# Editing a minibinder against a bacterial tetratricopeptide repeat protein

Target sequence: MSLRKDFIERAIEQFVAAISSVLKARKEKRYGDARTLIRETALTVLGMEYGTLILADAESTSRLLGTASRVRMLAKLVREDGELMREQGDPLTADSRFLLSLELYLEAICMGLNPDTDDATAIAELRATTDTAALSERHQRMLSQA

Starting binder: SAERRRRLRRAFNRLAQPIRERFVALVESIQHGDDDDEDAEELAEEAAELIERLQELQRIYVELLRA

A model of the two together, with the target as the first chain:
Amino acid sequence: MSLRKDFIERAIEQFVAAISSVLKARKEKRYGDARTLIRETALTVLGMEYGTLILADAESTSRLLGTASRVRMLAKLVREDGELMREQGDPLTADSRFLLSLELYLEAICMGLNPDTDDATAIAELRATTDTAALSERHQRMLSQA
Amino acid sequence: SAERRRRLRRAFNRLAQPIRERFVALVESIQHGDDDDEDAEELAEEAAELIERLQELQRIYVELLRA
């Protein structure tokens, strides 16, 4: 197995474990731990500080991340962040995160992602629960074509 | 209201966009052109300043959403 394939497989495994840990921390109401895990995961797996990644718009962030798989990983992290904010009683921040997550999923699909069942479920929930009129024109067009 | 939130989001994005564009350009320059450590350090300092400006702009935006 090439060194590049070993690195990619380890990054995917690390991400899957991190998401499971974030979900566990959230269910146990350990929101600080969940936020720390999200930030650590972004830095370790995506190579950039999480706060920086979410300050850029989805199109710009997708360019920085470079691959559809990494954009999907960020979309999942941002969606979990939104769940944390919602459970902590900050629905305005949560809505902002959910919109960004939807935009990132759309960018990943534009980059060639073949969404799995979990991706399709997440996108359907985000479409149903966010104000999609608040999306940029680019992302509104992507939704109408899907 | 949803329309007020949409207007605020559009205004925030309009103000943030040139800052985001410069930030992305700086990050791309640092990643691809690092023959001169002094230039890379200056670019990194500017990138950090742009992040601070975006954070301040986002803080104001959140305050307006909550009002």

Every structure and binding outcome here comes from computation, not experiment.

## R5S and R20E

Q: Binder Arg5 grazes target Leu92, while Arg20 hydrogen-bonds to the target's Leu55 backbone and rests against Ala56 and Asp57. What happens to predicted affinity with R5S and R20E?

A: It falls sharply, and no reliable pose emerges. Glutamate cannot donate that hydrogen bond and may repel Asp57, though R5S could share the blame. The starting binder remains the parent sequence.

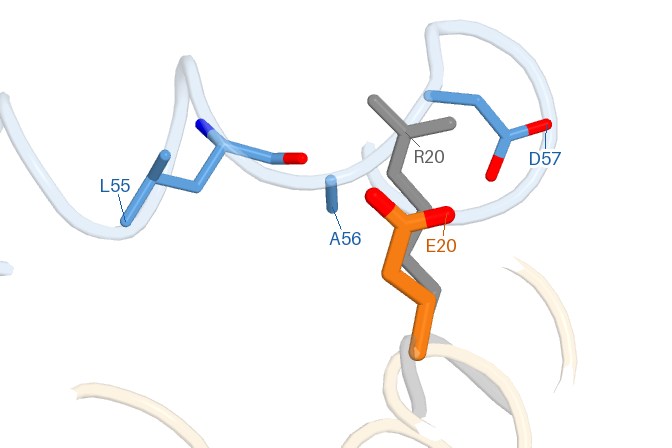
R20E overlaid on the parent's pose near Leu55, Ala56 and Asp57, with the old side chain gray, the new one orange and target residues blue. Only one of the repeated predictions is pictured each time, with dashes for its possible hydrogen bonds; a bond that most other predictions lack is treated as absent in the text.

## R9Y

Q: Binder Arg9 lies against target Leu99 and Ala134. Which way does predicted binding move with R9Y?

A: Downward, and the variant cannot be placed with confidence. A rigid, neutral ring may be a poor substitute for a flexible, charged chain here. The edit is dropped.

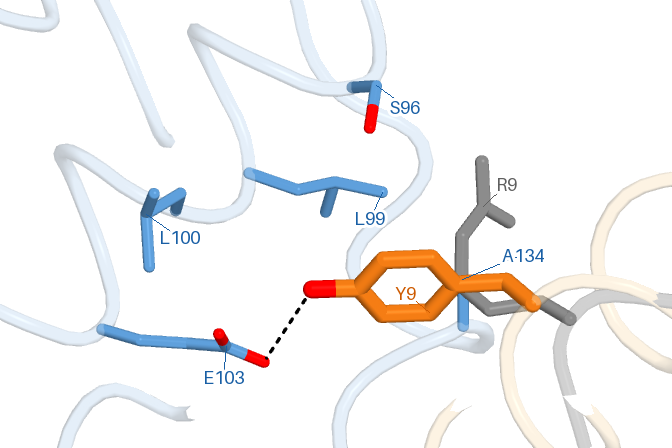
R9Y near target Ser96, Leu99, Leu100, Glu103 and Ala134.

## A2K and L43A

Q: Binder Ala2 brushes target Asp131, and Leu43 makes no lasting contact. Is the A2K, L43A variant predicted to be better, worse or tied?

A: Better. Lys2 still only brushes Asp131, and Ala43 stays off the target. Charge attraction might help, but the contacts do not explain the gain. Both edits enter the parent sequence.

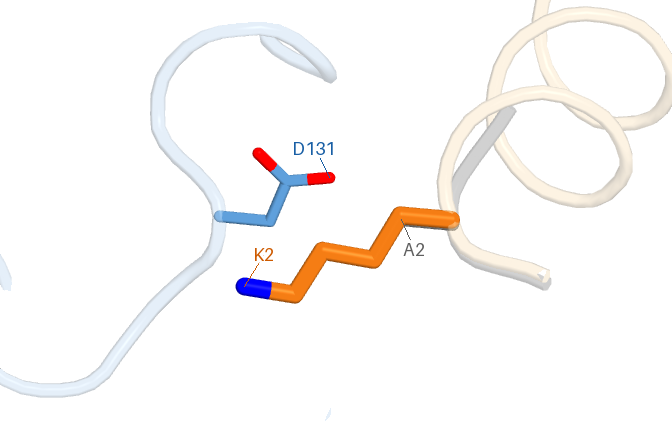
A2K beside target Asp131.

## D37G

Q: Binder Asp37 has no stable partner on the target. Is D37G expected to make the binder stick better?

A: No, predicted binding stays roughly where it was. Gly37 makes no contact either, so the lost charge seems unimportant. The edit is not kept.

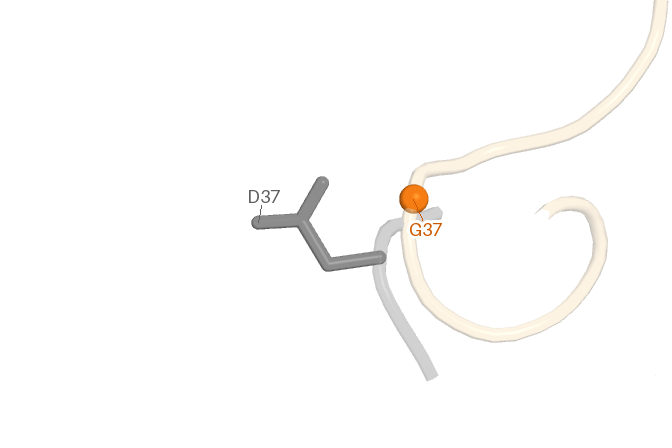
D37G, with no target residue near enough to draw.

## F23M and A44E

Q: Binder Phe23 sits against target Thr52, and Ala44 is off the interface. Is the F23M, A44E variant predicted to bind worse than the parent sequence?

A: No, it is better. Met23 reaches both Thr52 and Ala56, and binder Glu28 gains contact with target Leu64. Flexible methionine may fit more closely than the ring, although Glu44 could contribute without touching the target. Both edits are kept.

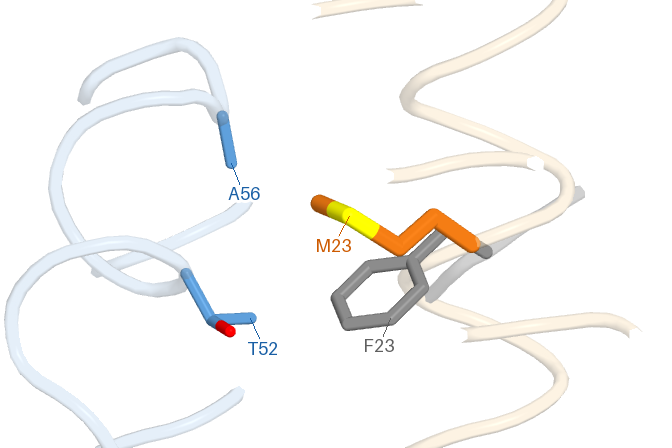
F23M against target Thr52 and Ala56.

## R20H and M23A

Q: Binder Arg20 bonds to the target's Leu55 backbone and meets Ala56 and Asp57, while Met23 covers Thr52 and Ala56. How does predicted affinity respond to R20H with M23A?

A: It drops steeply, leaving no trustworthy pose. Histidine lacks arginine's reach and alanine offers little surface, so either edit could undermine this patch. Both are discarded.

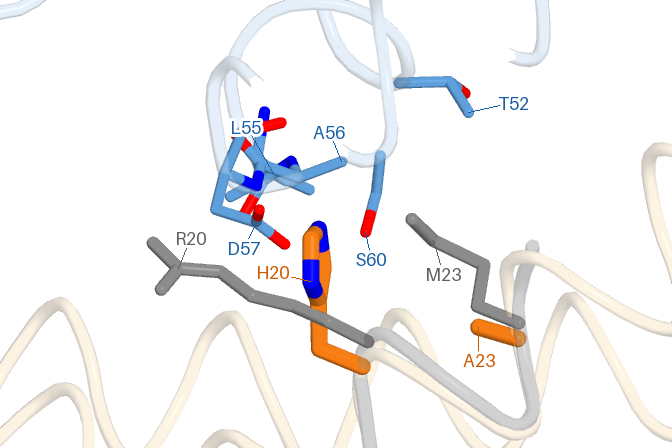
R20H and M23A overlaid on the parent's pose near target Thr52, Leu55, Ala56, Asp57 and Ser60.

## R9Y and Q31K

Q: Binder Arg9 now forms a salt bridge with target Glu103 and a hydrogen bond to the Ala134 backbone, besides contacting Leu99 and Ala134. Binder Gln31 skims target Met48 and Leu64. In which direction do R9Y and Q31K shift predicted binding?

A: Downward. Tyr9 keeps the packing but loses both polar links. Lys31 bonds to the target's Leu64 backbone, binder Arg6 gains packing against target Asp131, and binder Arg66 leaves target Leu92. R9Y is the likelier cause, since it also hurt alone. Neither edit is kept.

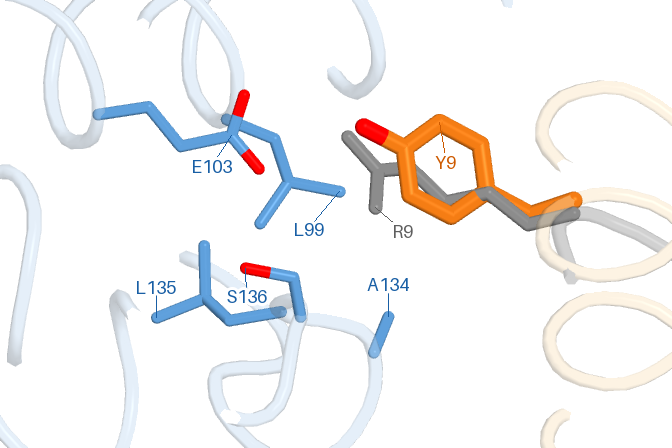
R9Y near target Leu99, Glu103, Ala134, Leu135 and Ser136.

## L65I

Q: Binder Leu65 lightly touches target Leu92. Does the prediction for L65I come out better, worse or tied?

A: Worse. Ile65 makes fuller contact with Leu92, so the contacts do not account for the loss. Isoleucine's branching near the backbone may suit the helix less well. Leu65 stays.

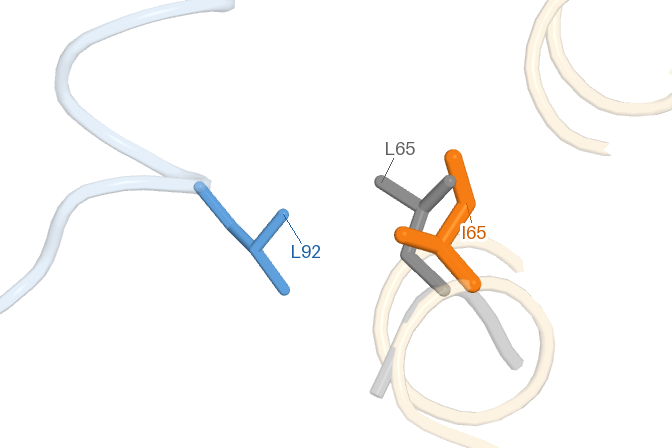
L65I beside target Leu92.

## M23S and Q58F

Q: Binder Met23 rests on target Thr52 and Ala56, and Gln58 grazes target Leu55 and Arg97. Would M23S with Q58F improve predicted binding?

A: No, it becomes much worse, with no dependable pose. Serine may give up hydrophobic packing and phenylalanine may crowd its neighbours, but the effects cannot be separated. Both edits are dropped.

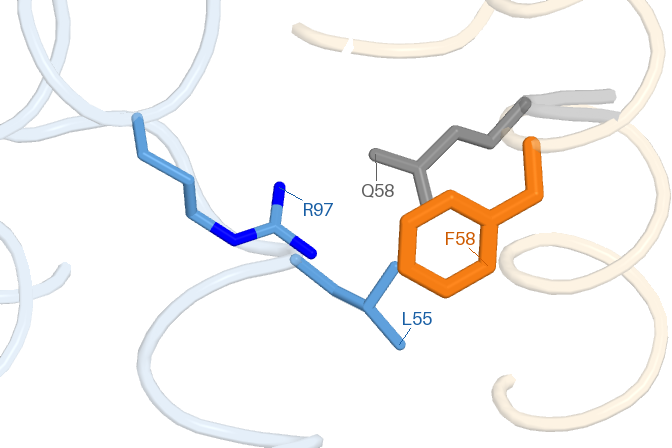
Q58F overlaid on the parent's pose near target Leu55 and Arg97.

## R9H

Q: Binder Arg9 contacts target Leu99 and Ala134, with polar links to Glu103 and the Ala134 backbone. Is R9H predicted to bind worse than the parent sequence?

A: Yes, worse. Like tyrosine, histidine preserves the packing but forms neither link, suggesting that arginine's long reach and charged tip matter. Arg9 stays.

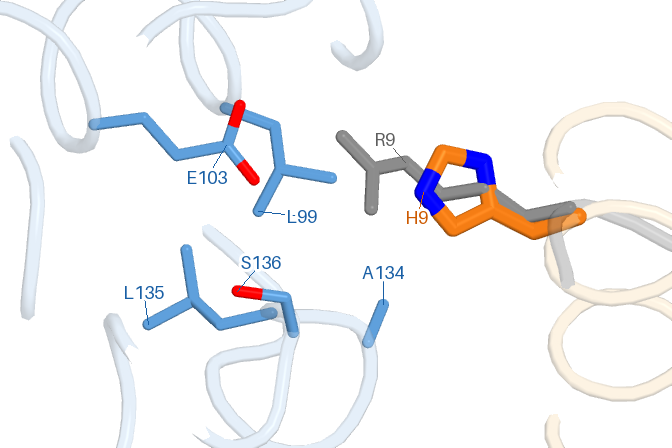
R9H near target Leu99, Glu103, Ala134, Leu135 and Ser136.

## L26A and V62I

Q: Neither Leu26 nor Val62 of the binder consistently touches the target. What do L26A and V62I do to predicted affinity?

A: It rises. Ala26 stays off the target, while Ile62 just reaches target Thr93. Binder Leu65 settles against target Leu92 as Arg66 loses that contact. A small repacking may help, but neither edit can be credited alone. Both carry forward.

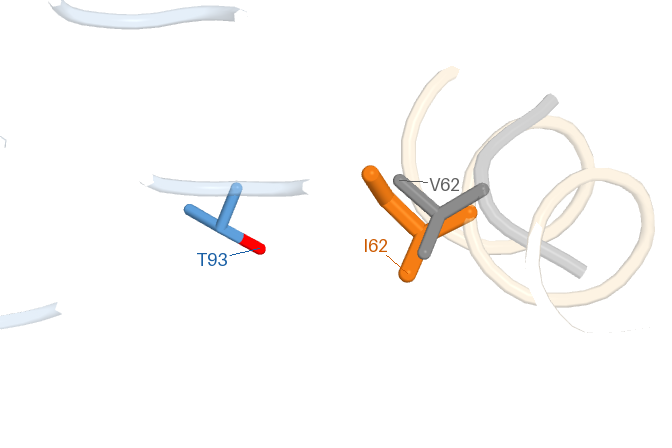
V62I near target Thr93.

## Q58E

Q: Binder Gln58 makes only glancing contact with target Leu55 and Arg97. Which way does Q58E move predicted binding?

A: Upward. Glu58 forms a salt bridge with Arg97, probably the main benefit of adding charge without bulk. Binder Ile62 and Arg66 gain packing against target Leu92, and binder Ile51 gains it against target Leu55 while Arg20 loses it. Q58E joins the parent sequence.

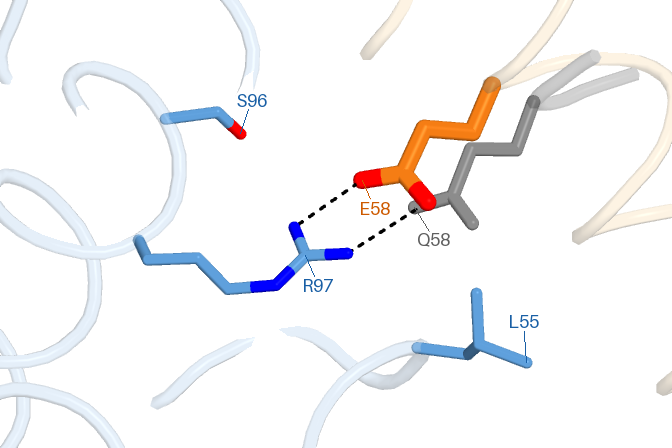
Q58E near target Leu55, Ser96 and Arg97.

## I51V

Q: Binder Ile51 leans on target Leu55. Is I51V better, worse or a tie in predicted binding?

A: Better. Val51 contacts target Thr52 instead. The smaller hydrophobic side chain may let the helix sit more comfortably, and the edit is kept.

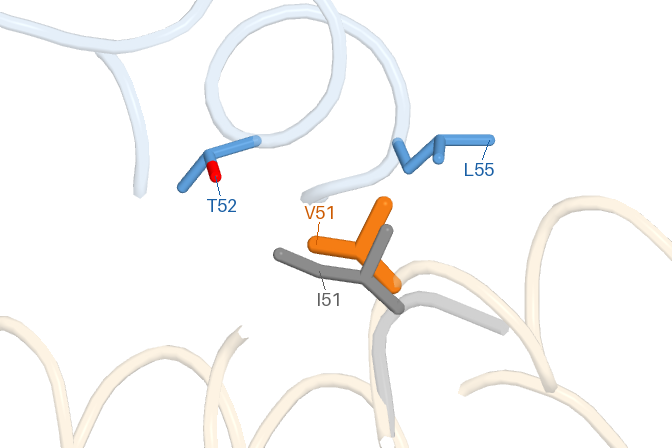
I51V near target Thr52 and Leu55.

## S29I and Q55E

Q: Binder Ser29 has no persistent target contact, and binder Gln55 lies against target Leu55. Should S29I with Q55E tighten predicted binding?

A: No, it stays about level. Ile29 remains off the target, and Glu55 keeps the Leu55 contact. Neither edit is adopted.

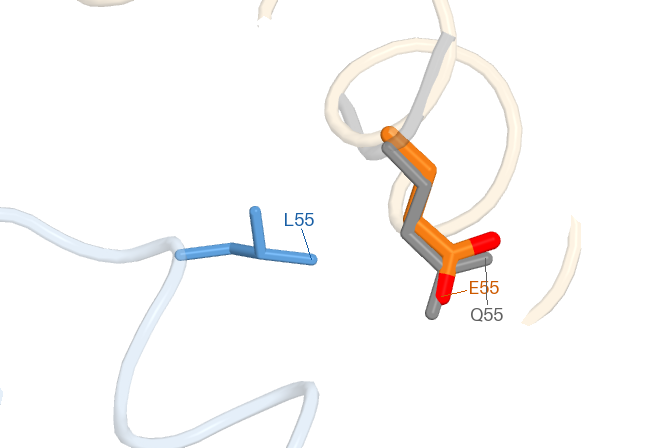
Q55E beside target Leu55, in the variant that also carries S29I.

## Q55E

Q: With binder Gln55 still against target Leu55, is Q55E alone predicted to bind worse than the parent sequence?

A: No, they are comparable. Glu55 makes the same contact, which probably depends on the carbon stem the two residues share. Gln55 stays.

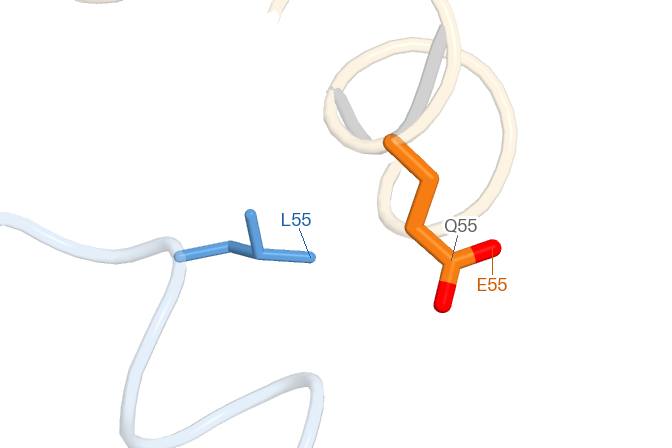
Q55E alone beside target Leu55.

## R53Y

Q: Binder Arg53 does not steadily engage the target. What happens to predicted affinity with R53Y?

A: It holds about steady. Tyr53 finds no partner either, which likely explains the tolerance. The edit is not kept.

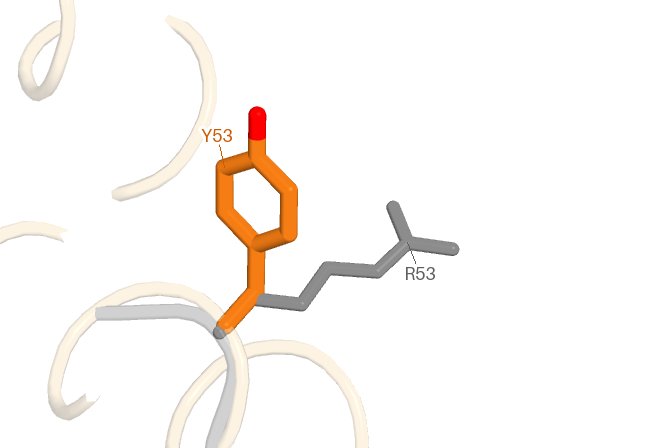
R53Y, with no target residue within drawing range.

## What this target wants from a binder

The best design carries A2K, F23M, L26A, L43A, A44E, I51V, Q58E and V62I. It has a confidently modelled interface and is predicted to bind far better than the start.

Final binder: SKERRRRLRRAFNRLAQPIRERMVAAVESIQHGDDDDEDAEEAEEEAAELVERLQELERIYIELLRA

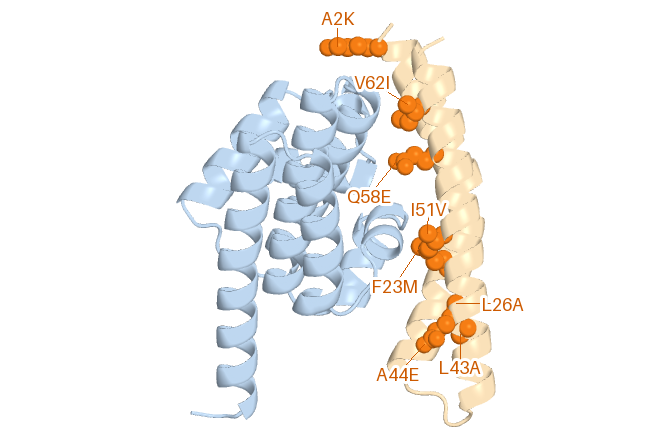
The final complex, with the target pale blue, the binder pale orange and side chains that differ from the start as orange spheres.

The predictions favor complementary charges. The clearest cases are binder Arg9, which reaches target Glu103 and the Ala134 backbone, and binder Glu58, which pairs with target Arg97. Binder Arg6, Glu28 and Arg66 also pair with target Asp131, Arg63 and Asp90, respectively, though they were never varied. Binder Arg20 appears worth keeping for its bond to the target's Leu55 backbone.

They also favor modestly sized hydrophobic side chains. Binder Met23 and Val51 meet target Thr52, binder Val24 and Val27 meet target Leu64, and binder Ile62 and Leu65 meet target Leu92. Target Leu55 rests against binder Leu54 and position 55, where glutamine and glutamate serve about equally.

The predictions argue against tyrosine or histidine at binder position 9 and isoleucine at 65. Replacing Arg20, shrinking Met23 to alanine or serine, and putting phenylalanine at 58 all accompany large predicted losses, but only in paired edits, so their individual costs remain uncertain.